# Design review: a minibinder against a Pandoraea immunity protein

The binder covers a surface of exposed strand edges, an adjoining helix and several loops, with a hydrophobic centre and arginines along its margins. This surface belongs to the Tle cognate immunity protein 4 C-terminal domain-containing protein from Pandoraea sp.

Target sequence, possibly a single domain: MDQYPDLGLRIYSKALTPDGSDKTLLERAAQVESQFSVDVLRKGNVALADMAAQEWLTTGSDKHDNLTLLFRVESMRADPSFVRPLISIKLKTGGQLTGGPGEGKYVASSLTPREAIALWDAIVSSIRVRPNAVRSASSSDQSV

Starting minibinder, 63 residues: DYDAIDATQAIEVIKKAGFKYAIIELDFLKDLGLKDPKIELENRYKVEILEKIDDNTFFARLN

Predicted complex (target, then binder):
């Protein structure tokens, strides 16, 4: 097979620092944008798994002039005393491959920005959080 | 609380978009205690895992 994946998808859950010192995605984005030239396709508030979240959709070019797309969303904690996981999603197309066949090589995005945004919106709207499941003790019929 | 996130529909979206392959990282997998992670993930997400890159990251054929 001569195809290298230009698509990477990262989904993870993290606890926030209890003292509330974590910067939001858009606060961190503003720092990057103040220091570097960043091509922003879209940023703002969005819903993720029925939680308030922020998204930051960027485009660029790698050193070989390949189109690259990097889209991020992070859920927000509205109440620092309430323990819920932070959901974070990153979608990457194009750029330097970071794993798999062809690791280290540079590829162009197979998607235009418009196509990637449509895919992104579908991905973000698809994420669910399962209600109150006990991880290893019971894999059945638990409810919130 | 990593097992609360369900990525099944997100992976279906990528399949329906026509991607044959993807690098998929799901950092909550390391905490699930899976007996056979490759087979269980293939069944859960309906993909073929061609390479385990690390404990949470896979090169997958989506078909």

All structures and effects on binding described here are computed predictions, not measurements.

The binder's first strand forms backbone hydrogen bonds with target Arg128 and Arg130, and its second strand pairs with the target strand running from Leu7 to Ile11. Its first helix lies against target Ala122, Ile123 and Ser126. Each candidate makes one edit to the working design, the best design so far, which is initially the starting sequence.

## 1. Phe19→Trp

Binder Phe19 sits in a loop and rests against target Leu7 and Leu111. With tryptophan here, the modelled interface deteriorates, and the edit is dropped. The indole keeps both leucine contacts and reaches target Asp6 and Ser110, while binder Gln9 settles against target Ser126. The larger ring may fit this hydrophobic spot less comfortably despite touching more of the target.

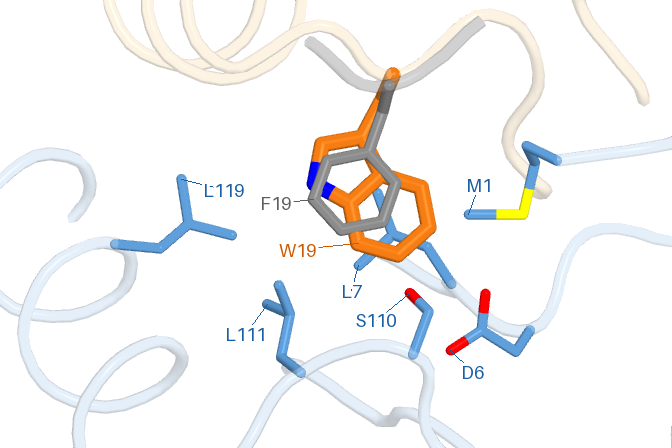
Phe19→Trp, with the old side chain in gray, the new one in orange and target residues, including Asp6, Leu7, Ser110 and Leu111, in blue. Each close-up shows one of several predicted models, with close polar atoms joined by dashes; a bond that most other predictions lack is treated as absent in the text.

## 2. Tyr21→His

Tyr21, on the binder's second strand, only grazes target Pro5. Histidine leaves the modelled interface essentially unchanged, so tyrosine stays. The smaller ring lies more fully against Pro5, but that contact appears to be worth little.

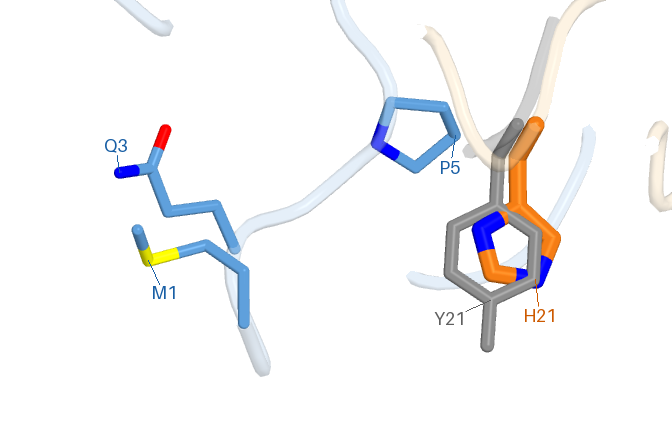
Tyr21→His beside target Met1, Gln3 and Pro5.

## 3. Phe19→Glu

This edit replaces the binder ring lying on target Leu7 and Leu111 with an acidic side chain. The modelled interface deteriorates sharply, and Phe19 is retained. The candidate cannot be placed reliably on the target, so its contacts are unknown. Burying a carboxylate against leucines would probably cost both hydration and hydrophobic packing.

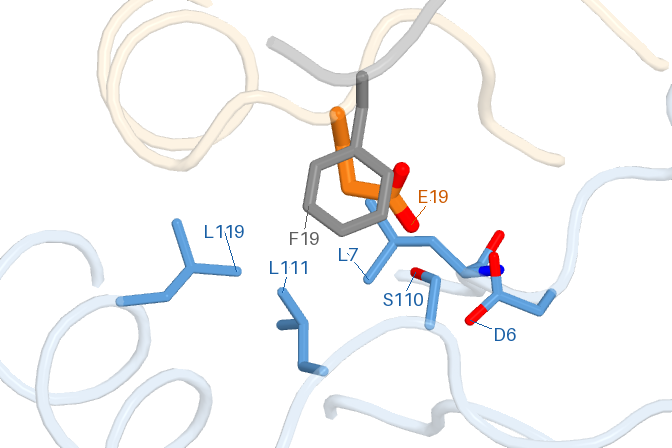
Phe19→Glu, laid onto the earlier design's pose, near target Leu7, Leu111 and Leu119.

## 4. Phe59→Tyr

On the binder's fourth strand, Phe59 contacts target Pro5 and Pro101. The modelled interface improves with tyrosine, and this candidate becomes the working design. The ring meets the same prolines, so the packing partners alone do not explain the gain. Tyrosine plausibly preserves aromatic packing on proline while offering a hydroxyl to nearby backbone or water.

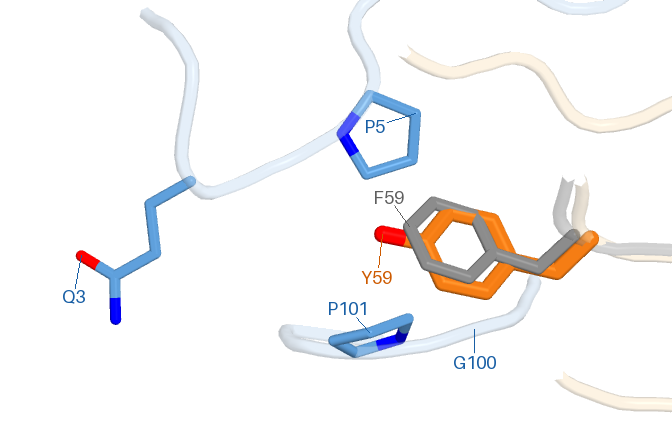
Phe59→Tyr among target Gln3, Pro5, Gly100 and Pro101.

## 5. Ala17→Val

Ala17, in the binder's first helix, makes glancing contact with target Leu119. When it becomes valine, the modelled interface deteriorates, so alanine is kept. Valine still only brushes Leu119. Binder Tyr59 gains target Gly100, but binder Val13 loses target Ile123, and binder Asp27 loses a hydrogen bond to the target's Ser13 backbone. A β-branched residue may sit awkwardly in this helix and shift its packing.

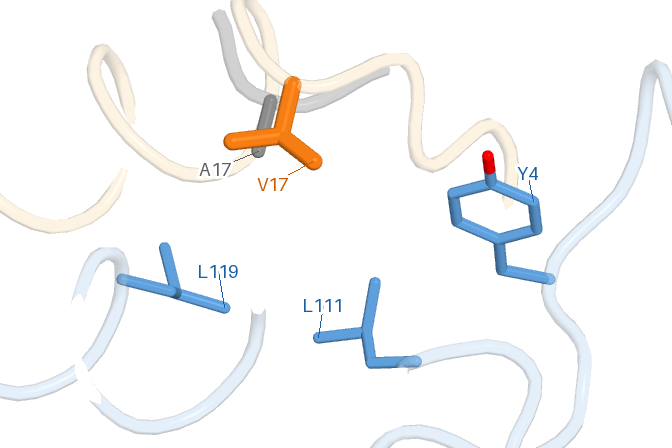
Ala17→Val near target Tyr4, Leu111 and Leu119.

## 6. Gln9→Asn

Gln9 of the binder's first helix lightly touches target Ser126. The modelled interface holds steady with the shorter amide, and the edit is not adopted. Asparagine lies against Ser126 and hydrogen-bonds to its backbone. Elsewhere, binder Tyr59 picks up target Gly100 and binder Ala22 leaves target Leu7, so gains and losses may cancel.

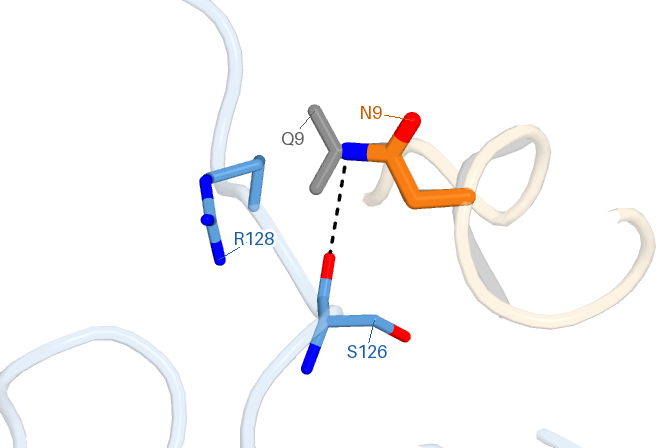
Gln9→Asn beside target Ser126 and Arg128.

## 7. Ala10→Gly

Binder Ala10, also in the first helix, hydrogen-bonds through its backbone to target Ser126. Without its methyl group, the modelled interface deteriorates, and alanine remains. The hydrogen bond survives, which suggests that the cost lies in glycine's flexibility and poor support for a helix.

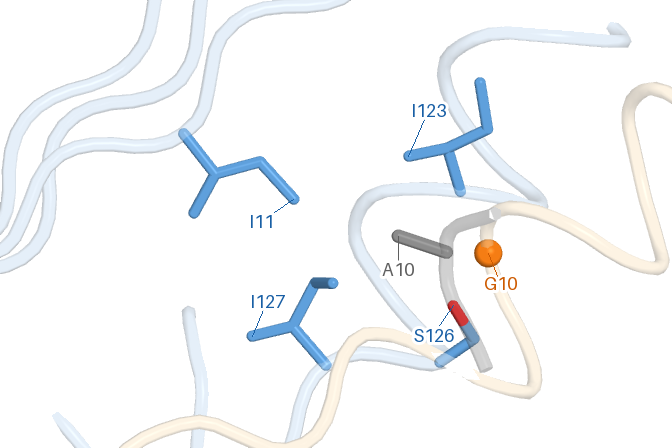
Ala10→Gly with target Ile11, Ile123, Ser126 and Ile127.

## 8. Ile14→Leu

In the working design, Ile14 projects from the first helix onto target Leu7 and Ile123. Leucine makes no appreciable difference to the modelled interface and is not carried forward. It keeps Leu7 and trades Ile123 for target Leu9 and Leu119. Binder Tyr59 also gains target Gly100, while binder Ala22 loses Leu7. This hydrophobic patch seems to accept either shape.

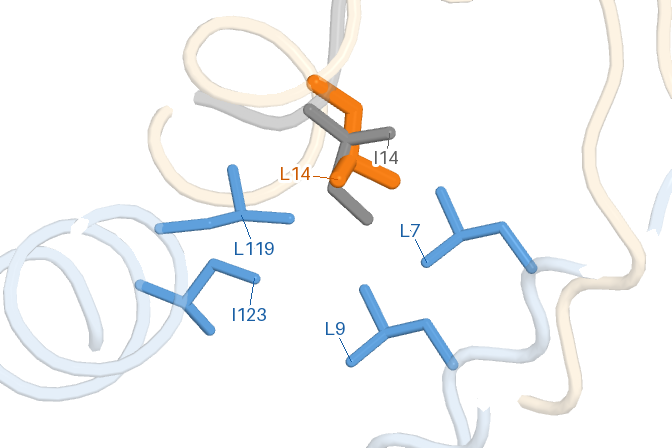
Ile14→Leu among target Leu7, Leu9, Leu119 and Ile123.

## 9. Asp6→Gln

Asp6, on the binder's first strand, pairs backbone to backbone with target Arg128 and lies against both Arg128 and Arg130. Glutamine causes the modelled interface to deteriorate and is rejected. The backbone bond and packing with Arg128 persist, but the Arg130 contact disappears. A negative charge probably suits these arginines better than a neutral amide does.

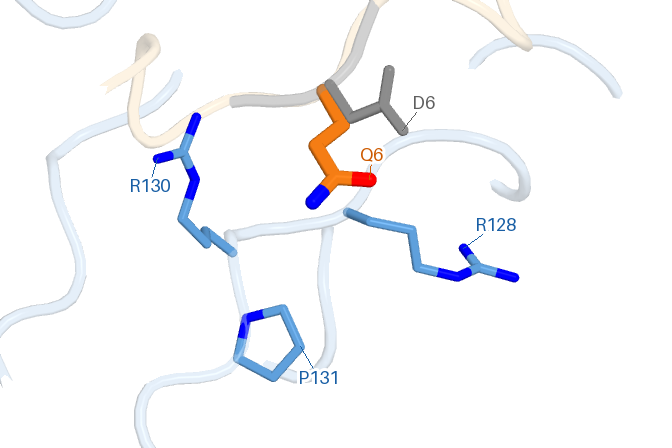
Asp6→Gln beside target Arg128, Arg130 and Pro131.

## 10. Ile24→Ser

Ile24 lies within the binder's second strand and has only marginal contact with target Leu9. With serine, the modelled interface deteriorates severely, so the working design stands. No dependable bound arrangement emerges. So little direct contact hardly explains the loss; isoleucine may instead support the binder's own core and hold the pairing strand in shape.

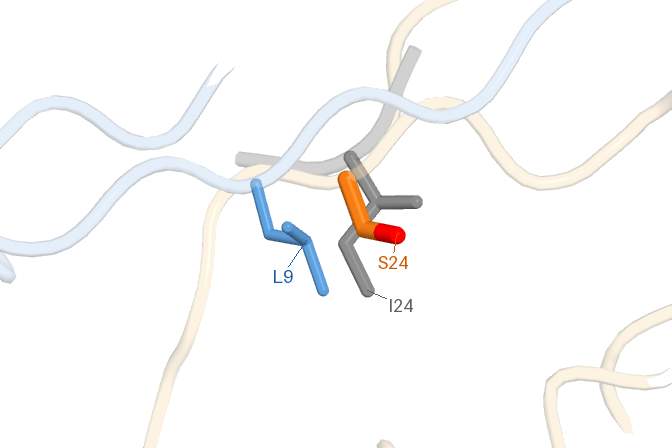
Ile24→Ser near target Leu9.

## 11. Ala10→Tyr

Here an aromatic side chain replaces the methyl of binder Ala10, whose backbone bonds to target Ser126. The modelled interface deteriorates greatly, and the edit is discarded. The prediction gives no trustworthy docking for this candidate. A likely cause is that the helix approaches the target too closely here to leave room for a ring.

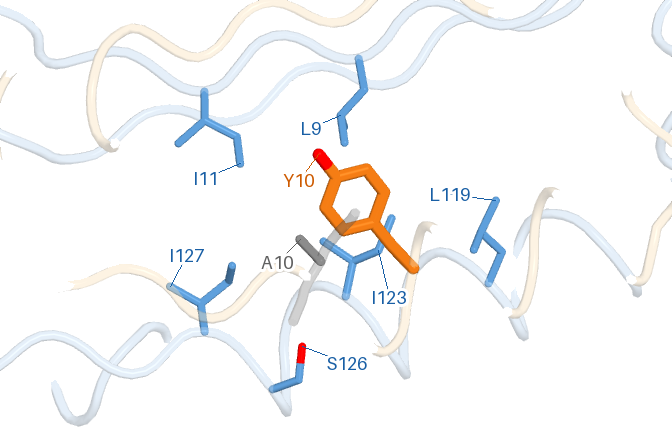
Ala10→Tyr with target Leu9, Ile11, Ile123, Ser126 and Ile127.

## 12. Leu26→Ile

Leu26, at the end of the binder's second strand, presses against target Ile11. On switching to its isomer, the modelled interface deteriorates, and leucine stays. Isoleucine only skims Ile11, and binder Ile5, Phe19 and Ala22 lose contact with target Ser13, Leu119 and Leu7, respectively. Branching nearer the backbone appears to loosen the fit beyond the edited site.

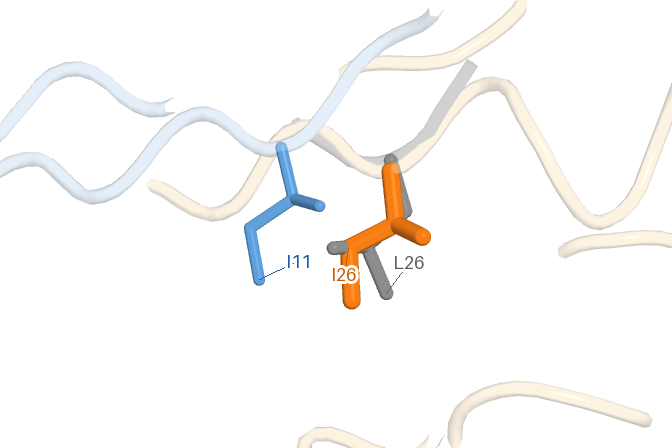
Leu26→Ile beside target Ile11.

## 13. Glu25→Tyr

Binder Glu25 forms second-strand backbone bonds with target Leu9 and Ile11 and lies against target Arg10 and Tyr12. The modelled interface deteriorates with tyrosine, so glutamate is retained. Those contacts all remain, although binder Asp27 loses its bond to the target's Ser13 backbone. Removing the negative charge beside Arg10, a salt-bridge partner in the starting design, is a plausible cause.

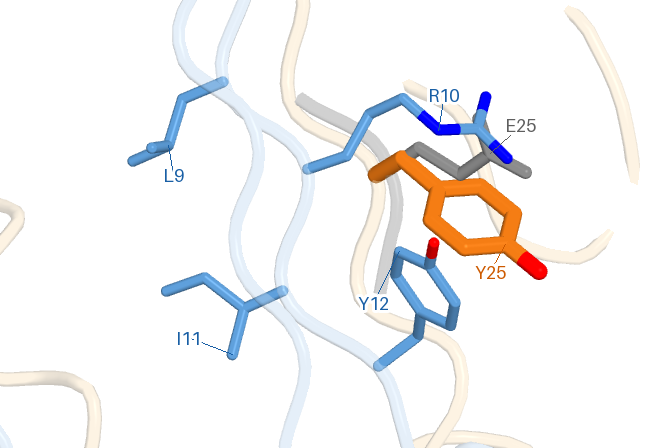
Glu25→Tyr along target Leu9, Arg10, Ile11 and Tyr12.

## 14. Arg44→Tyr

Arg44, in the binder's third helix, places its positive charge near target Arg130. With tyrosine in its place, the modelled interface improves, and the edit joins Tyr59 in the working design. Tyr44 has no persistent contact with the target. Binder Phe19 and Ala22 lose target Leu119 and Leu7, respectively, and binder Asp27 loses its bond to target Ser13. Relief of charge repulsion probably outweighs these losses.

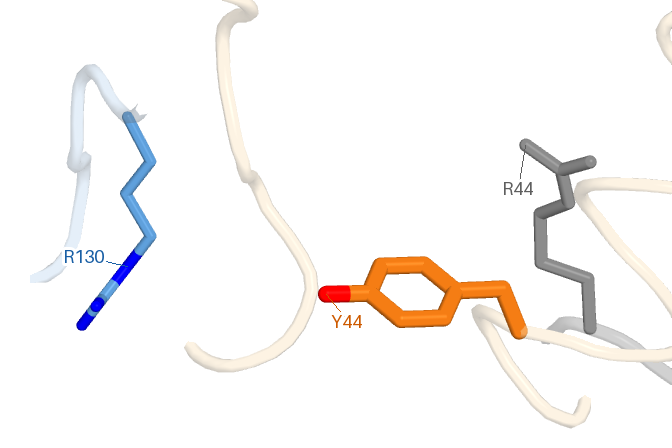
Arg44→Tyr near target Arg130.

## 15. Asp1→Glu

At the binder's N-terminus, Asp1 brushes target Val83 and Arg135. The longer acid leaves the modelled interface much as it was, and aspartate stays. Glu1 finds no lasting partner. Binder Asp3 gains target Arg84, while binder Glu51 bonds to the target's Gly100 backbone but approaches the like-charged target Glu103. These peripheral shifts may offset one another.

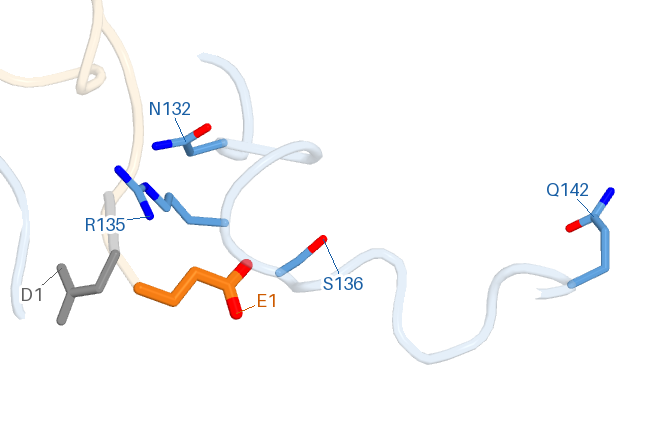
Asp1→Glu with target Asn132, Arg135, Ser136 and Gln142.

## 16. Val13→Ile

Val13, in the working design's first helix, rests on target Ala122. The modelled interface neither improves nor deteriorates appreciably with isoleucine, so valine is kept. The longer side chain also reaches target Ile123, and binder Glu25 gains packing and a hydrogen bond with target Tyr12. The contacts do not explain why these additions bring no benefit.

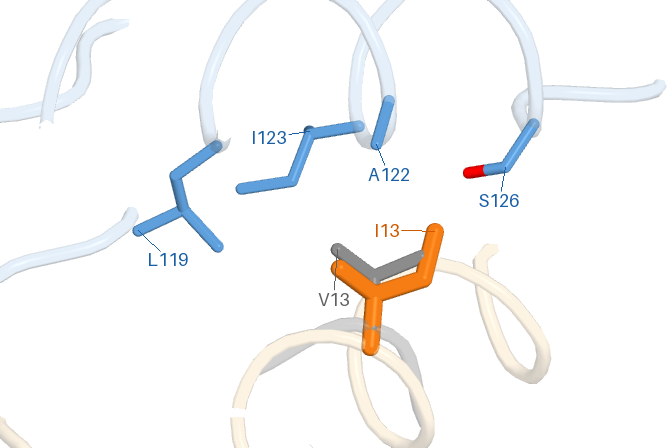
Val13→Ile beside target Leu119, Ala122, Ile123 and Ser126.

## 17. Tyr21→Ile

Binder Tyr21 now sits just within reach of target Asp2 and Pro5. With isoleucine, the modelled interface stays level, and the edit is not taken up. The new side chain contacts both residues more fully. As with histidine, closer packing here seems to contribute little.

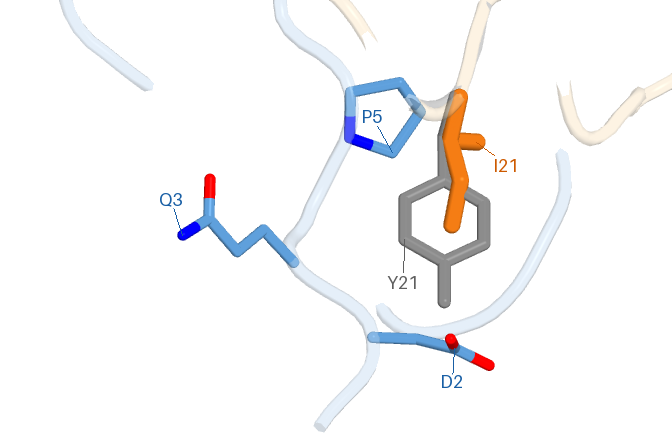
Tyr21→Ile near target Asp2, Gln3 and Pro5.

## The resulting design

The best design overall is candidate 14, carrying Phe59→Tyr and Arg44→Tyr.

Final sequence: DYDAIDATQAIEVIKKAGFKYAIIELDFLKDLGLKDPKIELENYYKVEILEKIDDNTFYARLN

Its modelled interface improves greatly on the starting one and is predicted with confidence. In this model, binder Tyr59 lies against target Pro5, Gly100 and Pro101 and hydrogen-bonds to the backbone of target Gln3, which may account for its advantage over phenylalanine. Binder Glu25 forms a salt bridge with target Arg10.

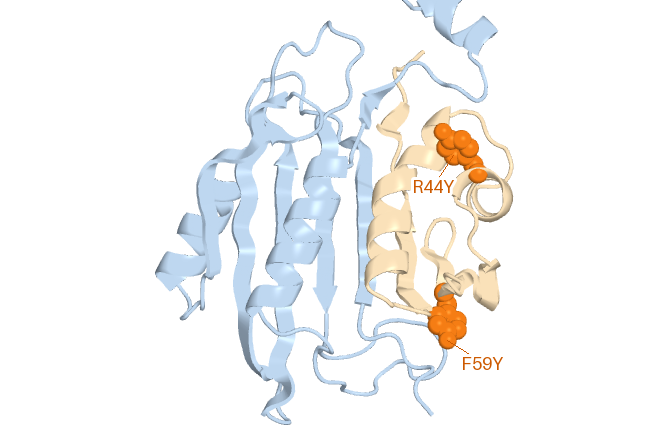
The whole final complex, with the target in pale blue, the binder in pale orange and the side chains from Phe59→Tyr and Arg44→Tyr as orange spheres.

## What this target wants from a binder

The predictions favor a binder that pairs with both exposed strand edges. Binder Ala4 and Asp6 bond to the backbone of target Arg130 and Arg128, while binder Ile23, Glu25 and Asp27 follow target Leu7, Leu9 and Ile11. Isoleucine is strongly preferred to serine at binder position 24, probably as structural support.

Over the hydrophobic centre, binder Ile5, Ile14, Phe19, Leu26 and Phe28 supply the packing. The models prefer phenylalanine at position 19 to tryptophan and especially to glutamate, and leucine at 26 to isoleucine. In the first helix, alanine fares better than glycine or tyrosine at 10 and better than valine at 17. Against the target's prolines, tyrosine is favored over phenylalanine at binder position 59.

Near the target's arginines, the predictions favor acids at binder positions 6 and 25, and an uncharged residue over arginine at 44, where only tyrosine has been tried. Binder positions 1, 9, 13, 14 and 21 tolerate the tested edits without benefit, so extra contact alone is a poor guide to predicted affinity. The features to avoid, on these models, are charge on the hydrophobic patch, bulk where the first helix approaches the target, weakened support for the pairing strand, and positive charge beside target Arg130.